Engineer: Which surface of RibT, a riboflavin biosynthesis protein from Bacillaceae, does this 63-residue minibinder cover?

The target is: MLIPYKKEYEKIAMGLLSFMPGEKKVQKIQQTIDHYRASNTWHLYLWRNEDGRFVGVVGVEESDDCVYLRDLTVDPSYRNEGIANKMVKDTEVLWKTELTGTTTTHYFLEHCKEKDKHEKKGES

The starting binder is: SESNLIAVMQFALYFMSPGGRVDWDAALAQARSEGVSLPRELVEEARGKSIDEIKRRVLAWYN

Modelled complex:
């Protein structure tokens, strides 16, 4: 389930953000969290699984006409459980809109949209 | 590192045409405008891979 970021989760969130593709210096990860914390339009969530463990993060930026998916990651030990797709779906429910991709999240979002179409067609 | 290669591949997929060809000039220009460093050796590695392998590896990072 999506849990809004709190300062008490900072170390956990930093660990999860370190799994984002690209350069992962501690200082840059801290800057990312500081930006989410200081912004009125950037929002960070953690994903808590059934065991109560935080295994993913989702970061969004709200804009005039859309909500951008800025950060998305799942702990490598919890991959192949469909968690990233579920985080996207639950975030879209929370924000009452489809998420808009960025250069780093676009392709995975398109994959989620294609998967949703096939699942809806497969319902009988 | 694999993480940096995945970052390169994400930019490639953003500038992929329907035929699976990547506009690498556009991808590199966008990375510069975002302040994102895409190391040349990793770009050359990614350019040497099929678009289907790029897709698979990016999806595997999130699955």
């Amino acid at each position: 389930m999506l849990i809004p970021y709190k300062k008490e989760y900072e170390k956990i969130a930093m660990g999860l953000l370190s799994f984002m593709p690209g350069e992962k210096k501690v200082q840059k990860i801290q800057q990312t969290i500081d930006h989410y914390r200081a912004s009125n339009t950037w929002h960070l969530y953690l994903w808590r699984n059934e065991d109560g463990r935080f295994v993913g993060v989702v970061g969004v930026e709200e804009s005039d006409d859309c909500v951008y998916l800025r950060d998305l990651t799942v702990d490598p030990s919890y991959r192949n459980e469909g968690i990233a797709n579920k985080m996207v779906k639950d975030t879209e429910v929370l924000w009452k809109t489809e998420l808009t991709g960025t250069t780093t999240t676009h392709y995975f979002l398109e994959h989620c949209k294609e998967k949703d179409k096939h699942e809806k067609k497969g319902e009988s | 590192s694999e993480s940096n290669l995945i970052a390169v591949m994400q930019f490639a997929l953003y500038f992929m045409s329907p035929g699976g060809r990547v506009d690498w000039d556009a991808a590199l220009a966008q990375a510069r405008s975002e302040g994102v460093s895409l190391p040349r050796e990793l770009v050359e590695e990614a350019r040497g891979k099929s678009i289907d392998e790029i897709k698979r590896r990016v999806l595997a990072w999130y699955n």

Analyst: It covers the target's Phe19 to Lys24 stretch, Leu72, the loop at Arg79 and Asn80, and the loop and helix from Thr102 to His111. The binder's first and fourth helices supply most contacts. All structures and outcomes here are computed predictions, not measurements.

Engineer: The binder first takes Gln10Ala, Val58Ile and Tyr62Phe. On the target, Gln10 meets Pro21 and hydrogen-bonds to Thr104's backbone, Val58 grazes Tyr107, and Tyr62 touches Leu72 and Phe108. What happens?

Analyst: The modelled interface improves, so this variant becomes the baseline for further changes. Ala10 touches target Thr104, Ile58 rests against Tyr107, and Phe62 meets Pro21, Thr104 and Phe108. A better nonpolar fit seems likely, though no single change can take the credit.

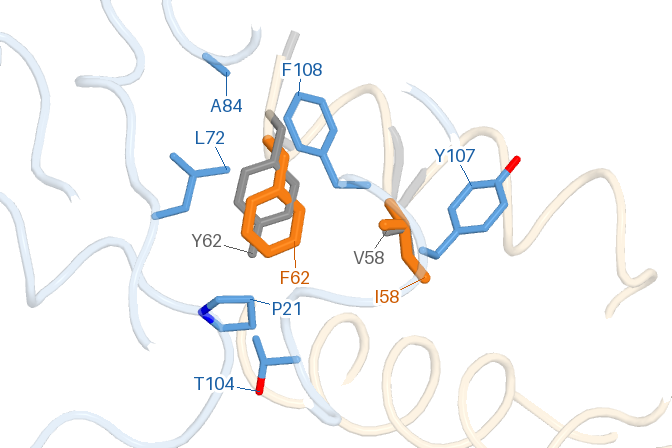
Tyr62Phe and Val58Ile near target Pro21, Tyr107 and Phe108, with old side chains gray, new ones orange and target residues blue. Each close-up shows one of several predicted models, with close polar atoms joined by dashes; the description keeps to bonds found in a majority of the models.

Engineer: What about Tyr14Phe with Ile58Phe? Tyr14 lies against target Thr102, Thr103 and His106, and Ile58 against Tyr107.

Analyst: The pair is predicted to be tolerated, without gain, and the baseline stays. Phe14 keeps the same partners, suggesting the hydroxyl is dispensable. Phe58 adds target Phe108, while binder Phe62 loses Thr104.

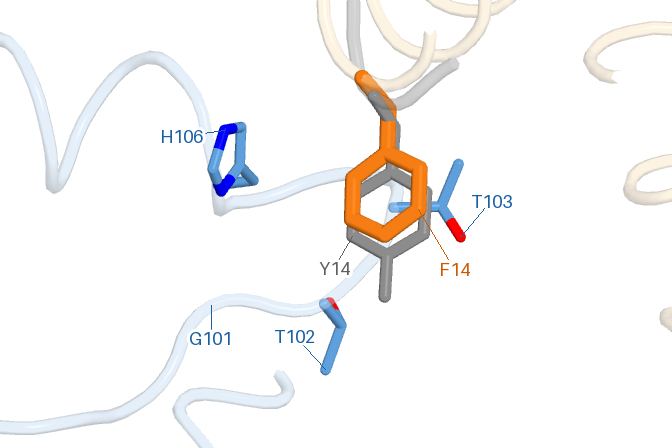
Tyr14Phe beside target Thr102, Thr103 and His106.

Engineer: And Ala7Glu with Lys55His, where the old residues touch target Pro21 and Tyr107, respectively?

Analyst: The modelled interface holds level, so neither is kept. Glu7 also reaches target Gly22, and His55 hydrogen-bonds to Tyr107, but these additions bring no evident benefit.

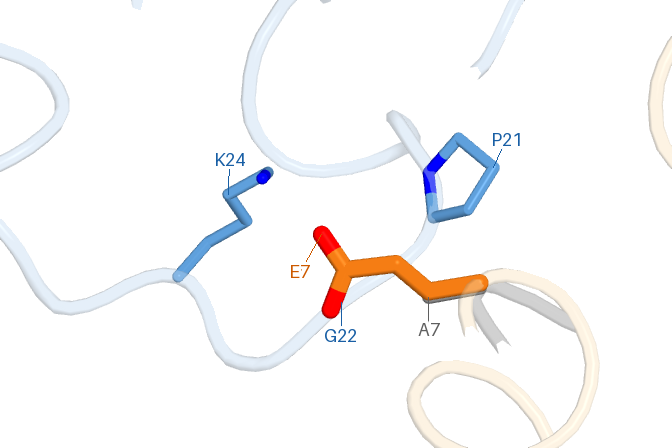
Ala7Glu near target Pro21, Gly22 and Lys24.

Engineer: Binder Ile6 also sits against target Pro21. How does Ile6Phe fare?

Analyst: It is expected to hurt badly and is dropped. Phe6 still touches Pro21, but binder Ala7 and Phe62 lose it. The larger ring probably crowds its neighbours off the proline.

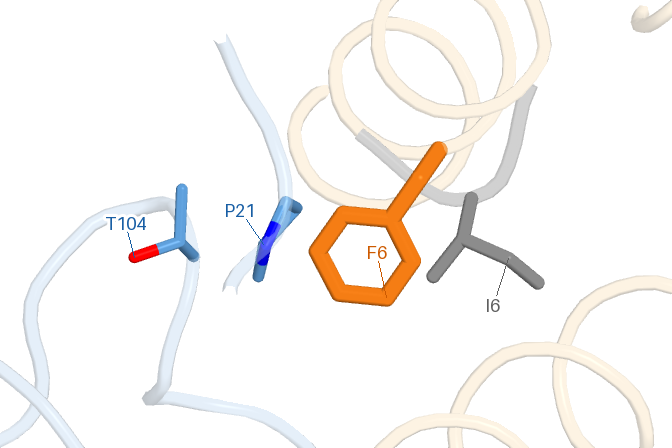
Ile6Phe with target Pro21 and Thr104.

Engineer: Binder Leu59 contacts Tyr107, Phe108 and His111 on the target helix. What does Leu59Ile do?

Analyst: It is predicted to be advantageous and joins the baseline. Ile59 keeps Tyr107 and His111 but gives up Phe108. Branching nearer the backbone may fit better here, though the contacts alone don't explain the gain.

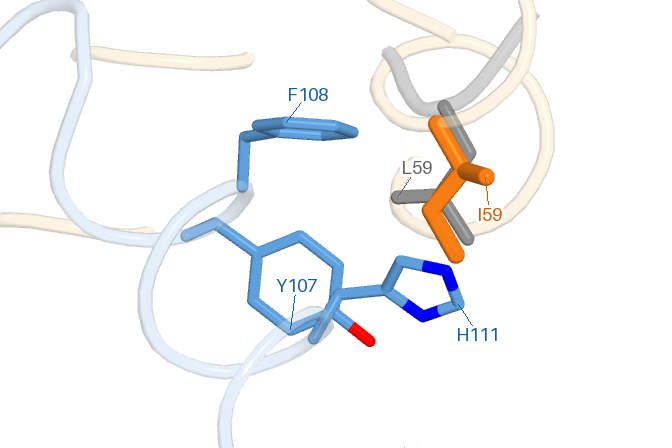
Leu59Ile beside target Tyr107, Phe108 and His111.

Engineer: Now Asn4Pro, Trp61Tyr and Phe62Ile. On the target, Asn4 hydrogen-bonds to Glu23's backbone. Trp61 touches Pro21 and bonds to Phe19's backbone and, through its own backbone, Arg79. Phe62 meets Pro21, Leu72, Thr104 and Phe108.

Analyst: This is expected to be a comparable binder, leaving the baseline as it is. Tyr61 preserves both hydrogen bonds, its hydroxyl presumably replacing the indole NH. Pro4 loses its bond and Ile62 keeps only Leu72 and Phe108, perhaps offset by new contacts elsewhere.

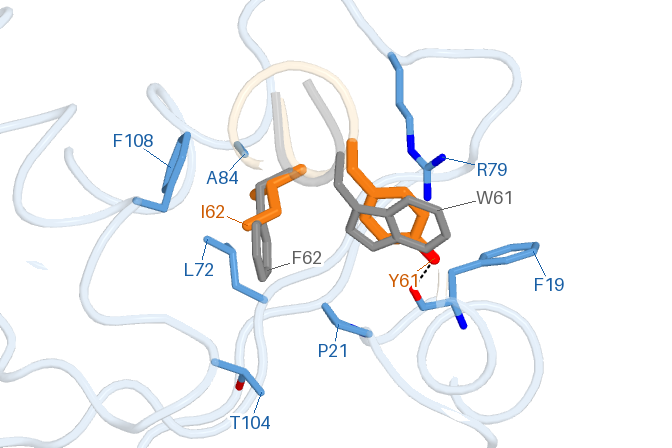
Phe62Ile and Trp61Tyr among target Phe19, Pro21, Leu72, Arg79 and Phe108.

Engineer: Suppose Ile6Gln comes with Trp61Val. Both old residues touch target Pro21, and Trp61 bonds to Phe19 and Arg79.

Analyst: The modelled interface deteriorates, and the pair is discarded. Both still reach Pro21, but valine's side chain cannot hydrogen-bond to Phe19. That loss may be responsible, as may polar glutamine against the nonpolar proline.

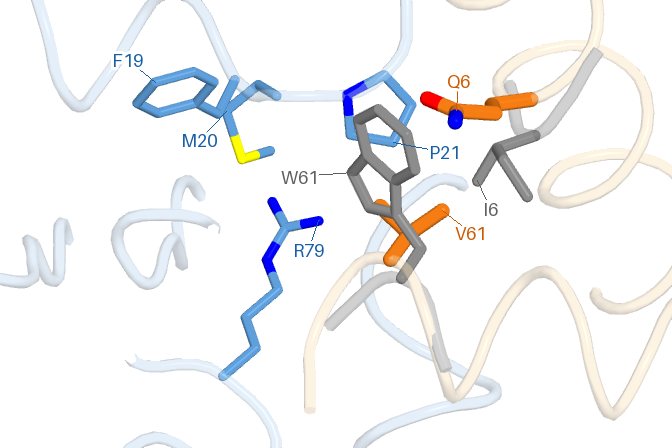
Trp61Val and Ile6Gln near target Phe19, Pro21 and Arg79.

Engineer: How about Asn4Leu, Ile59Asp and Trp61Tyr? Their target partners beforehand are Glu23 for Asn4, Tyr107 and His111 for Ile59, and Phe19, Pro21 and Arg79 for Trp61.

Analyst: A much weaker binder is expected, so the baseline stands. Tyr61 keeps its bonds, Leu4 loses the one to Glu23, and Asp59 bonds to His111 but leaves Tyr107. Putting a charge into a hydrophobic contact is a plausible cause, though it isn't isolated.

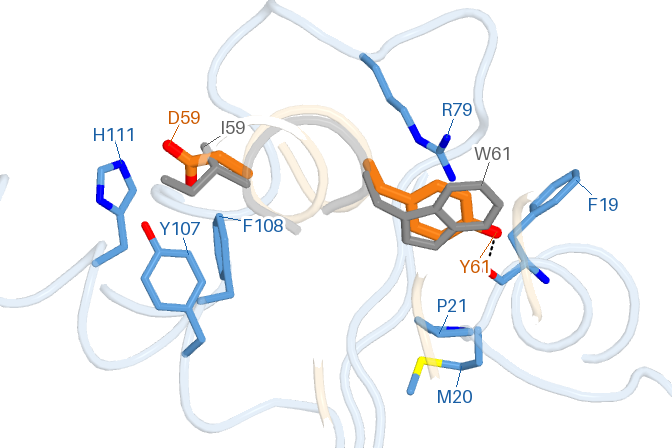
Trp61Tyr and Ile59Asp with target Phe19, Arg79, Tyr107 and His111.

Engineer: Take Asn4Pro, Ile59Leu and Phe62Tyr. Asn4 bonds to target Glu23, Ile59 meets Tyr107 and His111, and Phe62 sits among Pro21, Leu72, Thr104 and Phe108.

Analyst: Together they are predicted to be damaging, and none is retained. Pro4 loses the Glu23 bond, Leu59 regains Phe108, and Tyr62 bonds to Thr104's backbone. Undoing the favorable isoleucine probably contributes, and burying a hydroxyl may cost more than its bond repays.

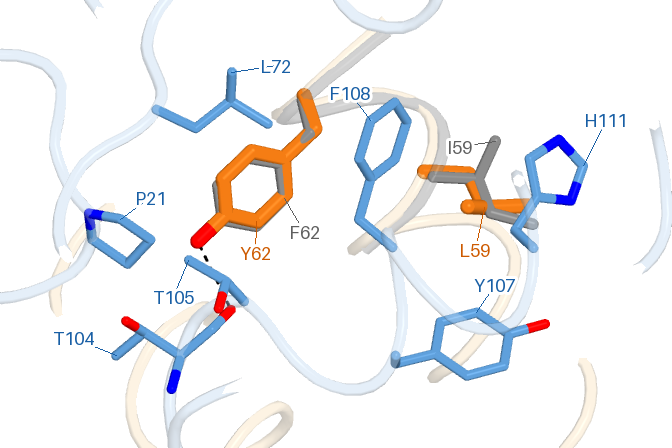
Phe62Tyr and Ile59Leu near target Leu72, Thr104, Phe108 and His111.

Engineer: What of Tyr14Arg, Glu34Asp and Phe62Lys? Tyr14 covers target Thr102, Thr103 and His106, Glu34 bonds to Thr103 from the binder's second helix, and Phe62 occupies the patch around Leu72 and Phe108.

Analyst: They are expected to hurt severely and are set aside. The binder cannot be placed reliably, so its contacts are unknown. Charged lysine in that nonpolar patch is one suspect.

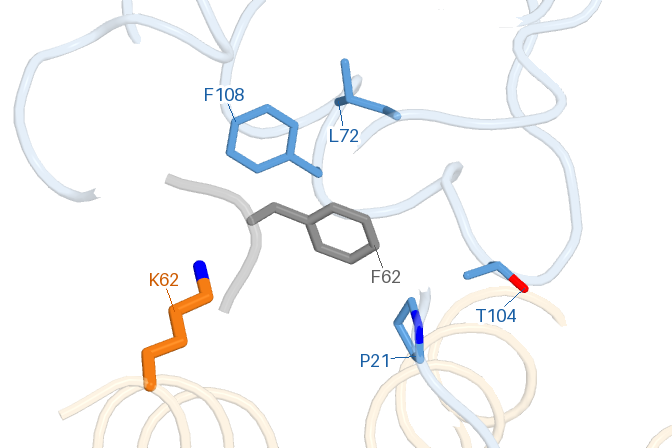
Phe62Lys, overlaid on the baseline's pose, near target Pro21, Leu72 and Phe108.

Engineer: And Trp61Leu alone, replacing the residue that touches target Pro21 and bonds to Phe19 and Arg79?

Analyst: The modelled interface deteriorates sharply, so tryptophan stays. Leu61 retains Pro21 and the backbone bond to Arg79 but loses Phe19. Hydrophobicity alone seems insufficient, and the position apparently needs a ring carrying a hydrogen-bond donor.

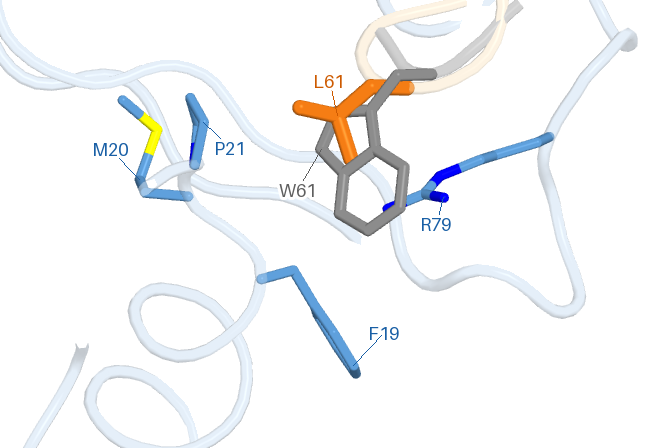
Trp61Leu beside target Phe19, Pro21 and Arg79.

Engineer: Consider Ala10Ile, Ile59Asp and Phe62Ile. Ala10 touches target Thr104, Ile59 meets Tyr107 and His111, and Phe62 spans Pro21, Leu72, Thr104 and Phe108.

Analyst: This variant is predicted to be very damaging and goes no further. Ile10 adds target Pro21 and His106, Asp59 bonds to Tyr107, and Ile62 touches only Phe108 and His111. Binder Trp61 loses its Phe19 bond, suggesting that the added bulk or charge shifts the binder.

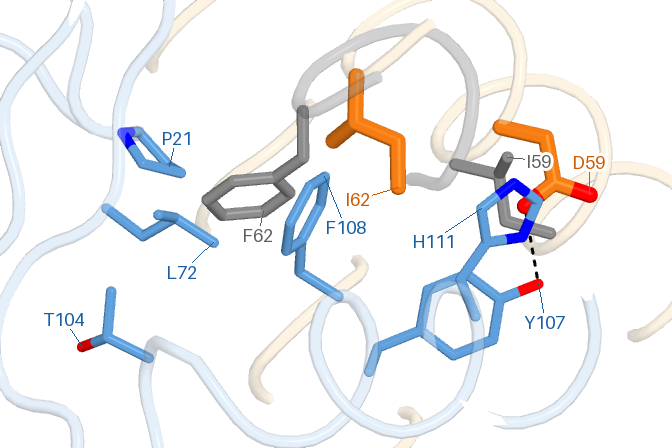
Phe62Ile and Ile59Asp with target Leu72, Tyr107, Phe108 and His111.

Engineer: What follows from Leu13Met, Phe15Leu and Lys55Glu? Leu13 and Lys55 contact target Tyr107, while Phe15 only brushes Thr103.

Analyst: The result is expected to be a weaker binder and isn't adopted. Met13 and Glu55 both keep Tyr107, and Leu15 has no consistent partner. The charge reversal or the lost ring could matter, but the contacts don't settle it.

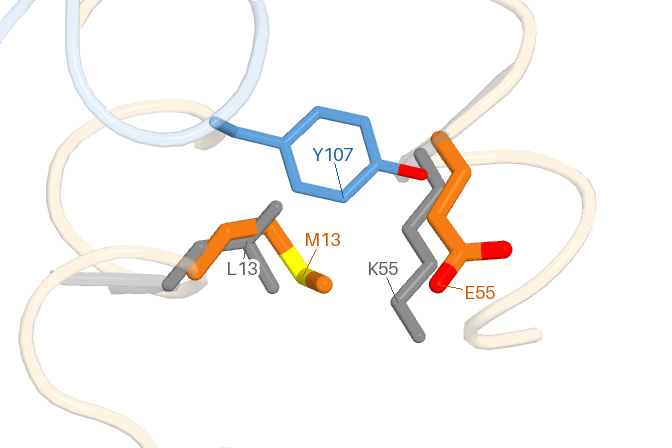
Leu13Met and Lys55Glu around target Tyr107.

Engineer: How does Leu13Ile do by itself, at that same contact with target Tyr107?

Analyst: It is predicted to be neutral, and the baseline keeps leucine. Ile13 touches target His106 as well as Tyr107, so the position seems to accept some variation in nonpolar shape.

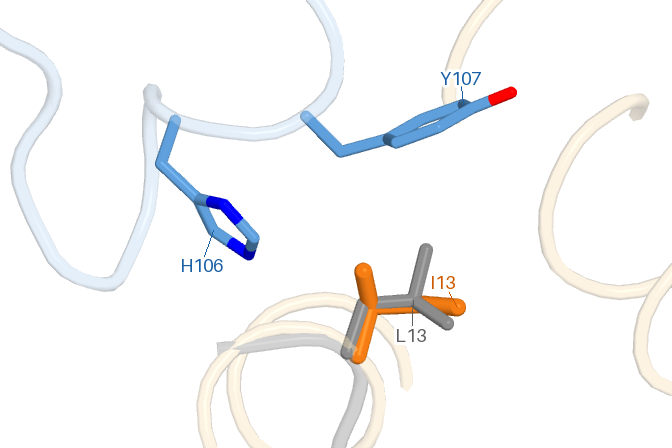
Leu13Ile beside target His106 and Tyr107.

Engineer: And Phe11Asn with Leu13Met? Phe11 rests on target Thr103, and Leu13 on Tyr107.

Analyst: The pair is expected to help, and both enter the baseline. Met13 keeps Tyr107 and Asn11 hardly reaches Thr103, while binder Gln30 gains Thr103 and binder Ser1 bonds to target Glu23. Removing the ring may let the binder settle better. Met13 also appears in a poorer variant, and neither change is isolated.

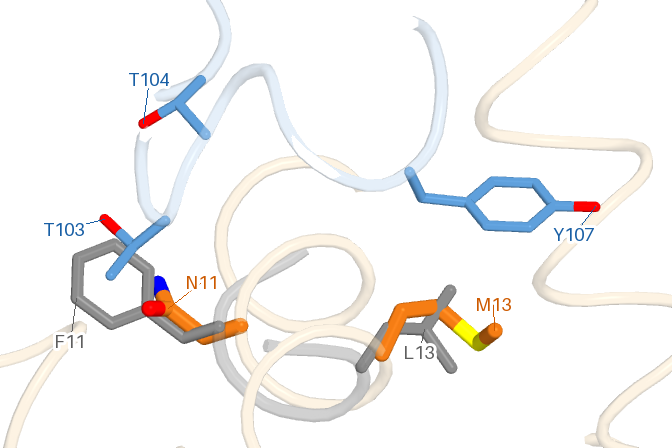
Leu13Met and Phe11Asn near target Thr103, Thr104 and Tyr107.

Engineer: What about Ser3Ala with Lys55Ile? Ser3 bonds to target Gly22's backbone through both its backbone and its hydroxyl, and Lys55 lies along Tyr107.

Analyst: The modelled interface deteriorates greatly, with no dependable placement, and both are rejected. Alanine lacks the hydroxyl that may anchor the first helix to the target loop, but the change at 55 could also be responsible.

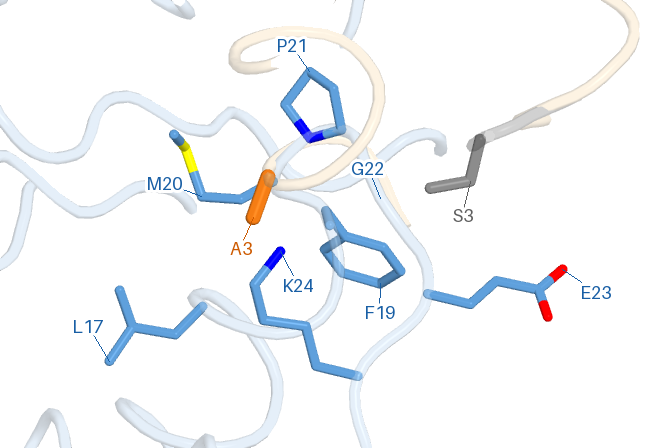
Ser3Ala, overlaid on the baseline's pose, near target Pro21, Gly22 and Lys24.

Engineer: How do Trp61Gln and Asn63Ile fare? Trp61 engages target Phe19, Pro21 and Arg79, and Asn63 shares a backbone hydrogen bond with Asn80.

Analyst: A far weaker binder is predicted, so the baseline holds. Gln61 keeps only its backbone bond to Arg79, and Ile63 loses the Asn80 bond. Glutamine can donate a hydrogen bond, but probably lacks the reach and flat surface needed here.

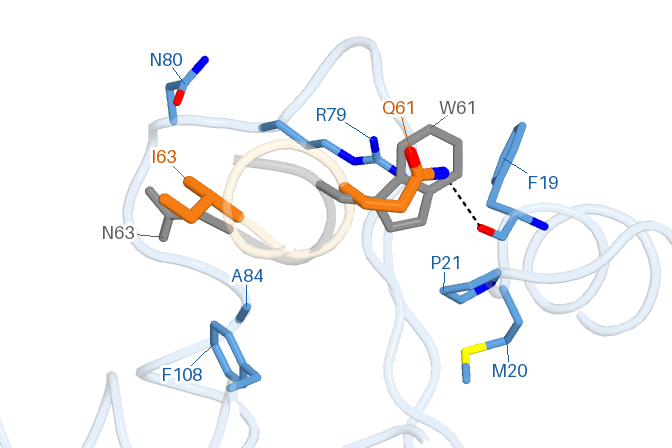
Asn63Ile and Trp61Gln with target Phe19, Pro21, Arg79 and Asn80.

Engineer: Which design comes out best overall?

Analyst: The one carrying Gln10Ala, Phe11Asn, Leu13Met, Val58Ile, Leu59Ile and Tyr62Phe. Its interface is confidently predicted and far better than the starting one.

Its sequence is: SESNLIAVMANAMYFMSPGGRVDWDAALAQARSEGVSLPRELVEEARGKSIDEIKRRIIAWFN

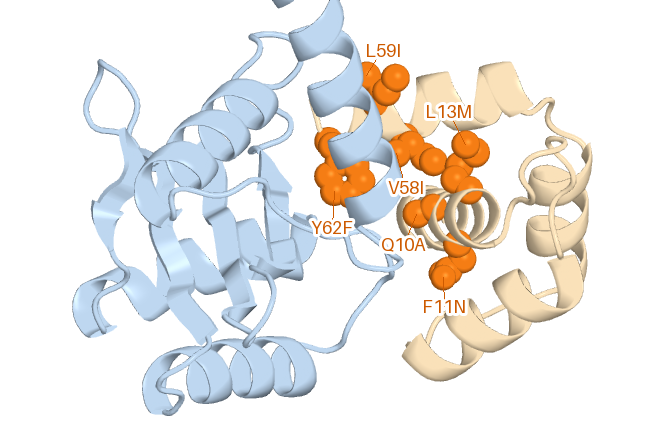
The whole final complex, with the target pale blue, the binder pale orange and side chains that differ from the start as orange spheres.

Engineer: What does this target want from a binder?

Analyst: The predictions favor a close nonpolar fit around target Pro21, Tyr107 and Phe108, edged by hydrogen bonds to the target backbone. Binder position 61 is clearest: it wants an aromatic donor reaching target Phe19, with tryptophan retained and tyrosine tolerated in one combination. Isoleucine is favored over leucine at 59, and over phenylalanine at 6.

Evidence from grouped changes is less certain, but supports the binder's Phe62 in the nonpolar patch, a small Ala10, Asn11, and nonpolar residues at 13 and 58 against target Tyr107. It also suggests keeping binder Ser3 bonded to target Gly22, and a ring at 14 over the target's threonine loop.

The predictions argue against a bulky ring at binder position 6, aliphatic residues at 61 and, more tentatively, charges at 59 or 62, even where a new hydrogen bond forms.